Mutating an antibody Fv against a Thermoprotei transcription elongation factor

The starting design was an antibody Fv that sat against a transcription elongation factor from Thermoprotei, holding it mainly through the heavy-chain loops. All structures and binding effects described here were computed, and none was measured.

Target sequence: MGRRKKRRKIQKRVVRIPSVFQCPNCGSVSLSVEFSKADEPGYKTARISCGRCGLRAEYPSPVPDLYQAVDVYNKFIDLFEEGRIQVTFEKPSTGEGAAEEAGESGEGS

Starting design: VH: QVQLVQSGAEVKKPGASVKVSCKASGYNSYISKLNWVRQAPGQGLEWMGWIRTIRDRTDYAQKVQGRVTMTADTSTSTAYMDLRSLRSDDTAVYYCARPIYDKTRYVIAVWGQGTTVTVSS VL: DIVMTQTPLSLSVTPGQPASISCKSSQSLLDSNGFNLLYWYLQKPGQPPQLLIYEASNRFSGVPDRFSGSGSGTDFTLKISRVEAEDVGIYYCMQTDEYPYTFGQGTKVEIK

The predicted pose of the binder on its target:
Amino acid sequence: MGRRKKRRKIQKRVVRIPSVFQCPNCGSVSLSVEFSKADEPGYKTARISCGRCGLRAEYPSPVPDLYQAVDVYNKFIDLFEEGRIQVTFEKPSTGEGAAEEAGESGEGS
Amino acid sequence: QVQLVQSGAEVKKPGASVKVSCKASGYNSYISKLNWVRQAPGQGLEWMGWIRTIRDRTDYAQKVQGRVTMTADTSTSTAYMDLRSLRSDDTAVYYCARPIYDKTRYVIAVWGQGTTVTVSS
Amino acid sequence: DIVMTQTPLSLSVTPGQPASISCKSSQSLLDSNGFNLLYWYLQKPGQPPQLLIYEASNRFSGVPDRFSGSGSGTDFTLKISRVEAEDVGIYYCMQTDEYPYTFGQGTKVEIK
């Protein structure tokens, strides 16, 4: 959405659509969607990450440029809950990750 | 690891209702998805349905459609299964079960201890 | 509904000997991503089910390597290379390819 010509000299604040969502793994409002350029024109790729629990996922296919983060989020939730998307977990970079030798994936990590 | 603890055994008459609770505790106790499975005495396992809490969606097995309501309170990490219009063939052990991640895959691996419901006249 | 058929329904096995359980589904369990949505559970006497194998061939964390799963599409097998006393119970296959999720009838494994 571009600015109106008559209002270029006045900064019109665009109402931001929320780009941080409830994580389906930890329940925290810390999940974000990042877009990157795809090879095919008119499309982009999406990556999902949670800032709290370290969840990472790549959306399985490119999406049209008009897709918003919420469109990806809604489809990701369906895939996640049905177990139809691969998800990894990035450990926190606090250095204190050395306290982690507990089984996050069910085996001593 | 997350643990699921269920409410105690129930004895009911035909036509009554039962509400079984399932409380998650321990590491990563957030309930985003929970399955309910039952097992009649001496019989196999029967999936009854599941609840997904992000969008409050439920899917029920046809056999119990119309008689079951599954809910969850994520603030208390507790899920509920309410089965109405009980019949003698609803006598079973009722389990809650949830997925966890093993490597990159989301697998149903954590089960409650089971709740015995006996329906008899 | 997807029908899951296990054979045999009962096994009596001498300790240390192998066991094999077959599970057949009424339609392919191979999803569009190439995963077989087939799971194996053991239910020991008086206990809830416990996951052994997920997606046909992956051992769940903590499951001994004497358990292995194989197969694809409609035909799946669970093998126990050397049965131990703690392996007694009822083994179930389960599919999650479509609702309702369904289980096989169970295979009871006993030591003798």

Residues are numbered sequentially along each chain, not by an antibody convention. Heavy CDR-H1 lay along the target loop from Q22 to G27, while CDR-H2 faced a helix bearing the acidic D78 and E81. CDR-H3 covered target F80 and the strand around V87, and the light chain reached target R84. Each variant was made from the best design so far, the incumbent, and compared with it.

With light N33E, predicted affinity for the target stayed about the same. The asparagine in CDR-L1 had hydrogen-bonded to the backbone of target R84, whereas the glutamate hardly reached that residue. The bond appeared dispensable, and the mutation was not kept.

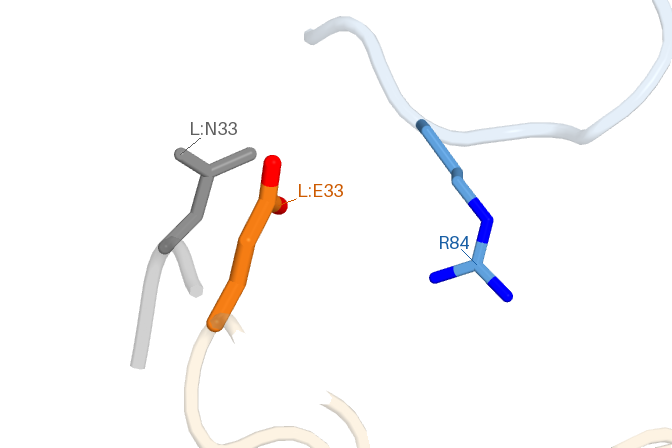
Light N33E beside target R84, with the old side chain in gray, the new one in orange and the target in blue. These views use one predicted model apiece and draw its polar contacts as dashes; the description keeps to bonds found in a majority of the models.

For heavy Y101R together with heavy R105Q, modelled binding was essentially unaffected, and neither was retained. In CDR-H3, Y101 had rested against target F80, V87 and F89, but arginine kept only F89. Glutamine at 105 preserved the hydrogen bond to the target G83 backbone. Elsewhere, added packing may have offset lost polar contacts, including the salt bridge from heavy R57 to target D78.

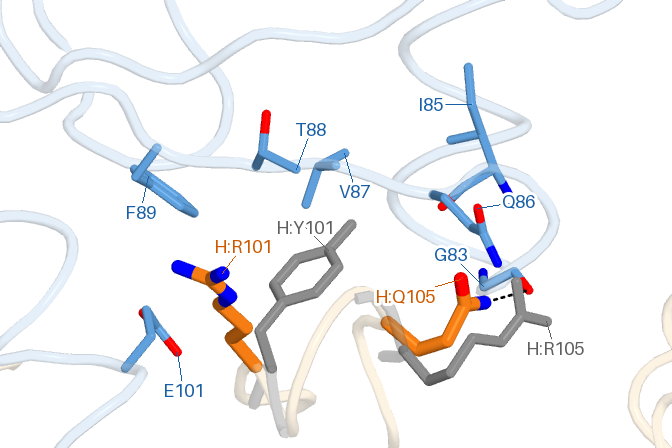
Heavy Y101R and R105Q, with target G83, V87 and F89 among the residues drawn.

According to the prediction, the light F35Y variant bound much as the incumbent did. The added hydroxyl turned a glancing contact with target Q86 into a hydrogen bond, while neighbouring light N33 lost its bond to target R84. The exchange seemed even, and the phenylalanine stayed.

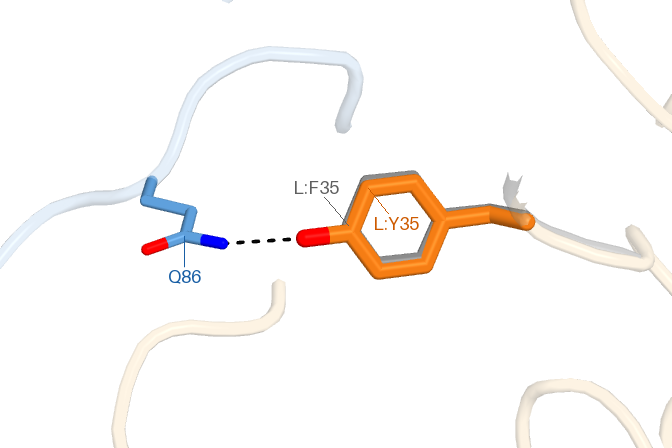
Light F35Y near target Q86, with the old binder superimposed on the new pose.

After light S61Q, affinity was expected to stay put. Neither residue at this CDR-L2 position made lasting contact with the target, which probably explained the indifference. The starting design remained the incumbent.

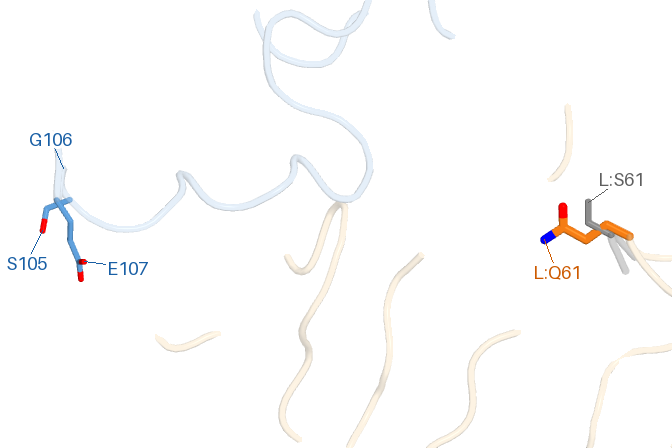
Light S61Q, shown with target S105, G106 and E107.

As for heavy S32N combined with heavy Y101F, computed binding improved, and this variant became the incumbent. Position 32 in CDR-H1 traded a hydrogen bond to the backbone of target P24 for packing against that proline. Phenylalanine at 101 still met target F80, V87 and F89, suggesting that this nonpolar patch had no need of a hydroxyl. Because the mutations arrived together, neither could be credited alone.

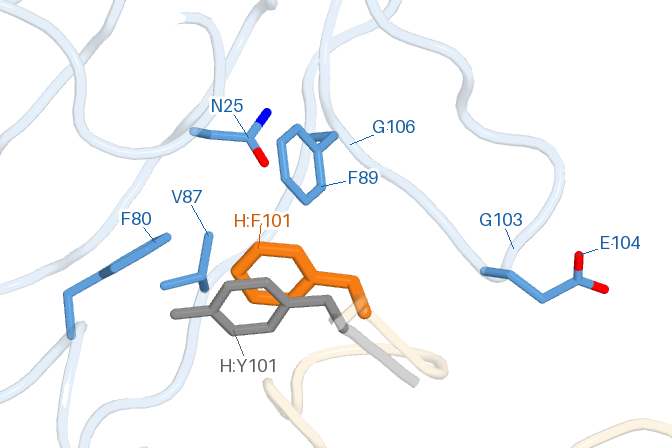
Heavy Y101F among target residues including F80, V87 and F89.

The heavy R55P variant was predicted to bind worse than the incumbent and was set aside. From CDR-H2, the arginine had formed a salt bridge with target D78, hydrogen-bonded to the N74 backbone and lain against N74 and I77. Proline, short and uncharged, only grazed I77. Heavy R52 picked up a bridge to target D78, apparently too little to compensate.

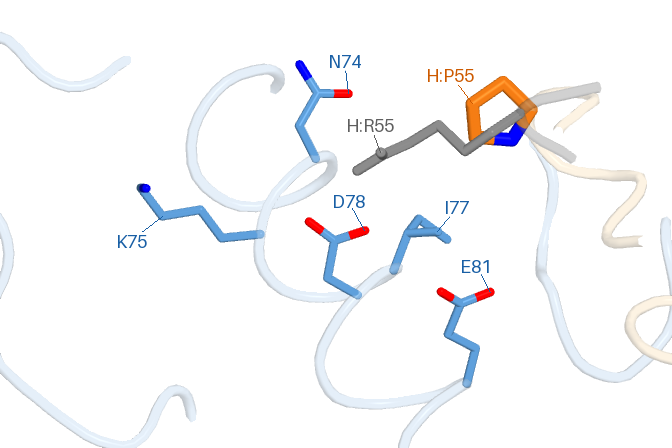
Heavy R55P opposite target N74, I77 and D78.

With heavy R105V, predicted affinity decreased, so the arginine stayed. In the incumbent it hydrogen-bonded to the backbones of target G83 and I85. Valine has no side-chain donor and made no persistent contact. Losing this hold on the loop was the likely cost, despite new bonds between heavy N28 and target N25.

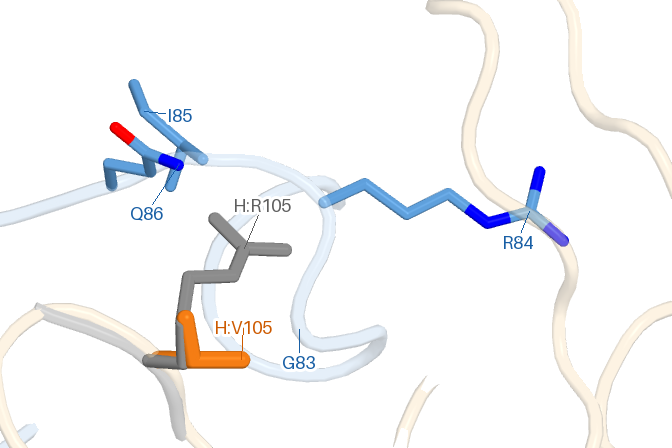
Heavy R105V beside the target loop from G83 to Q86.

In the case of heavy Y106V, modelled binding suffered greatly, and the mutation was dropped. Both residues at this CDR-H3 position touched target F80, so the contacts alone did not explain the size of the loss. Possibly the much smaller valine left space unfilled against the target helix.

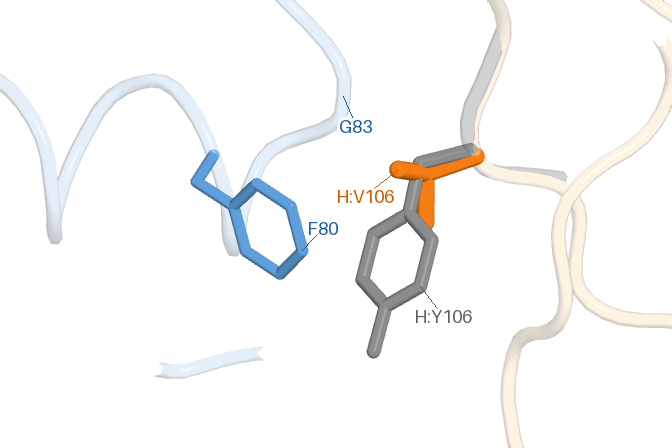
Heavy Y106V with target F80 and G83.

By the prediction, the light L37Y variant bound better than the incumbent and replaced it. Tyrosine, like leucine, lay against target R84, and the backbone of light T96 gained a hydrogen bond to that arginine. Light D31 lost its salt bridge and light N33 its hydrogen bond to the same residue, while heavy R105 released target I85. An aromatic face can suit the flat, charged end of an arginine, and may have seated R84 more favorably.

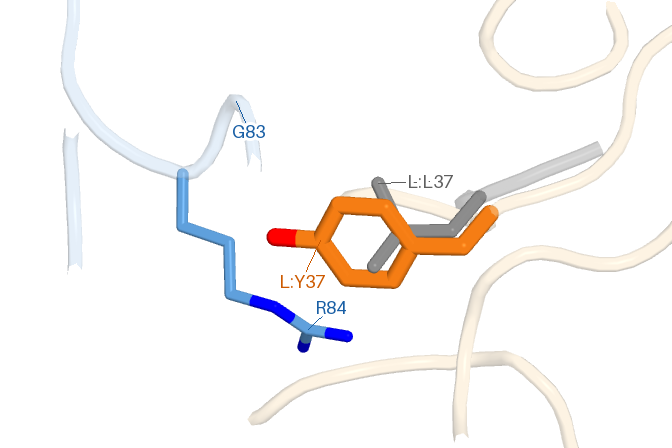
Light L37Y next to target G83 and R84.

Following heavy T104I, affinity was expected to fall, and the threonine was kept. It had hydrogen-bonded to target Q86 and paired backbone to backbone with V87. Isoleucine still pressed against both residues but made neither bond, which suggested that packing alone was a poorer way to hold the edge of this strand.

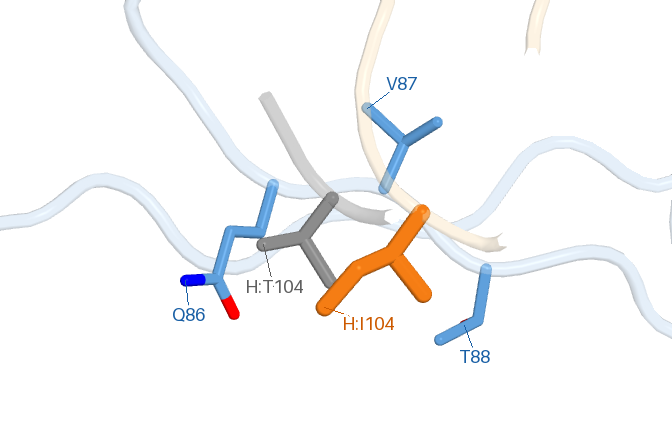
Heavy T104I alongside target Q86, V87 and T88.

For heavy I54L, computed binding was little changed, and the incumbent stood. Both isomers nestled against target Q22, P24 and I77, so this CDR-H2 site seemed to accept either branching pattern in a hydrophobic side chain of this size.

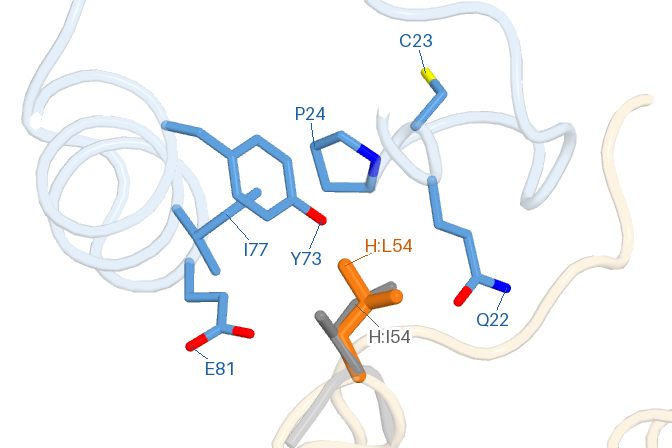
Heavy I54L amid target residues including Q22, P24 and I77.

The prediction had the heavy R105S variant binding worse than the incumbent, and it was discarded. Serine lost the hydrogen bond to the target G83 backbone and merely brushed Q86. Since glutamine had preserved that bond and valine had not, the position appeared to need reach as well as a donor group.

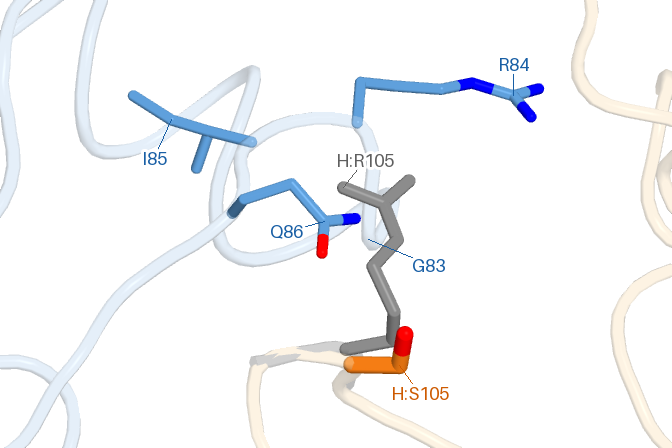
Heavy R105S with target G83, R84, I85 and Q86.

With heavy F101V, predicted affinity increased, giving a new incumbent. Valine still reached target F80, V87 and F89. Around it, some packing was lost, but heavy N28 bonded to the target N25 backbone, heavy N32 bonded to target E81, and heavy K33 formed a salt bridge with target E82. The smaller side chain may have let the heavy chain settle into these polar contacts.

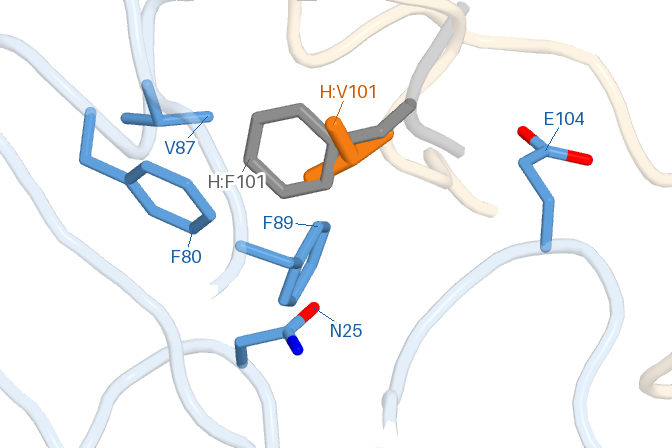
Heavy F101V facing target F80, V87 and F89.

As for heavy Y106I, modelled binding was about level, and the tyrosine remained. It had leaned on target F80 and E81, whereas isoleucine met F80, G83 and V87. That broader coverage might explain why isoleucine was tolerated where valine was not, although the two were tested in different incumbents.

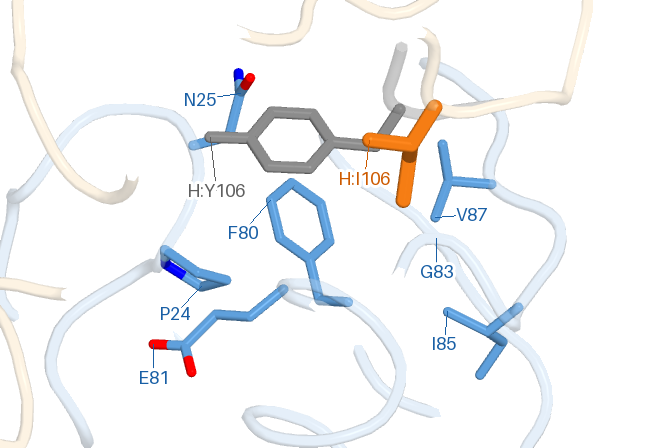
Heavy Y106I near target F80, E81, G83 and V87.

According to the prediction, the heavy R52K variant bound better than the incumbent, and it was adopted. The arginine had formed salt bridges with target D78 and E81, and lysine shifted these to E81 and E82. Heavy R57 then paired with target D78, and heavy R55 gained a bridge to target E81 while losing its bond to N74. With net charge unchanged, the benefit plausibly came from a better spread of positive groups along the acidic helix.

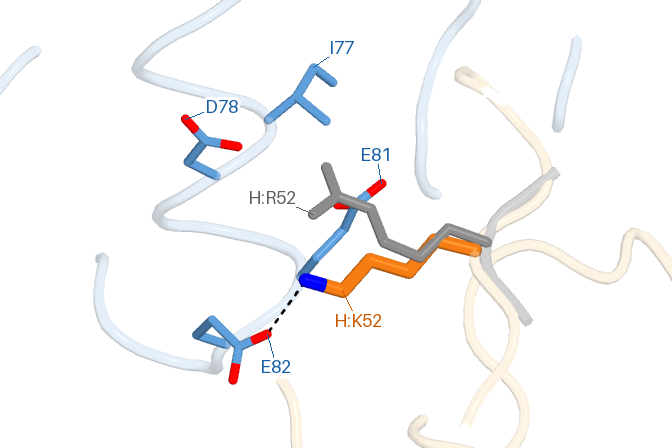
Heavy R52K against target I77, D78, E81 and E82.

The best design overall carried heavy S32N, R52K and Y101V (by way of phenylalanine), together with light L37Y. It was predicted to bind far better than the start, and its interface was modelled with confidence.

Final design: VH: QVQLVQSGAEVKKPGASVKVSCKASGYNSYINKLNWVRQAPGQGLEWMGWIKTIRDRTDYAQKVQGRVTMTADTSTSTAYMDLRSLRSDDTAVYYCARPIVDKTRYVIAVWGQGTTVTVSS VL: DIVMTQTPLSLSVTPGQPASISCKSSQSLLDSNGFNYLYWYLQKPGQPPQLLIYEASNRFSGVPDRFSGSGSGTDFTLKISRVEAEDVGIYYCMQTDEYPYTFGQGTKVEIK

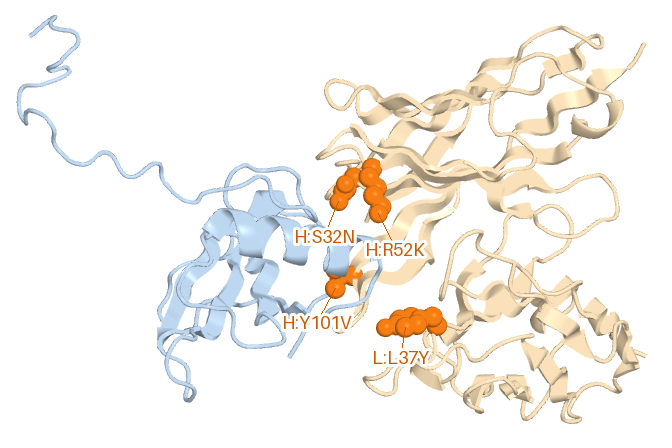
The whole final complex, with the target in pale blue, the binder in pale orange and side chains that differ from the start as orange spheres.

Taken together, the predictions favored a binder that met target D78, E81 and E82 with basic side chains at heavy 33, 52, 55 and 57, with lysine preferred at 52. Over the nonpolar patch of target F80, V87 and F89, they favored a compact valine at heavy 101 and a larger residue, tyrosine or isoleucine, at heavy 106. The target segment from G83 to V87 was best served by threonine at heavy 104, a long hydrogen-bond donor at heavy 105 and tyrosine at light 37. The choices to avoid, on these predictions, were proline at heavy 55, isoleucine at heavy 104, short side chains at heavy 105 and, above all, valine at heavy 106.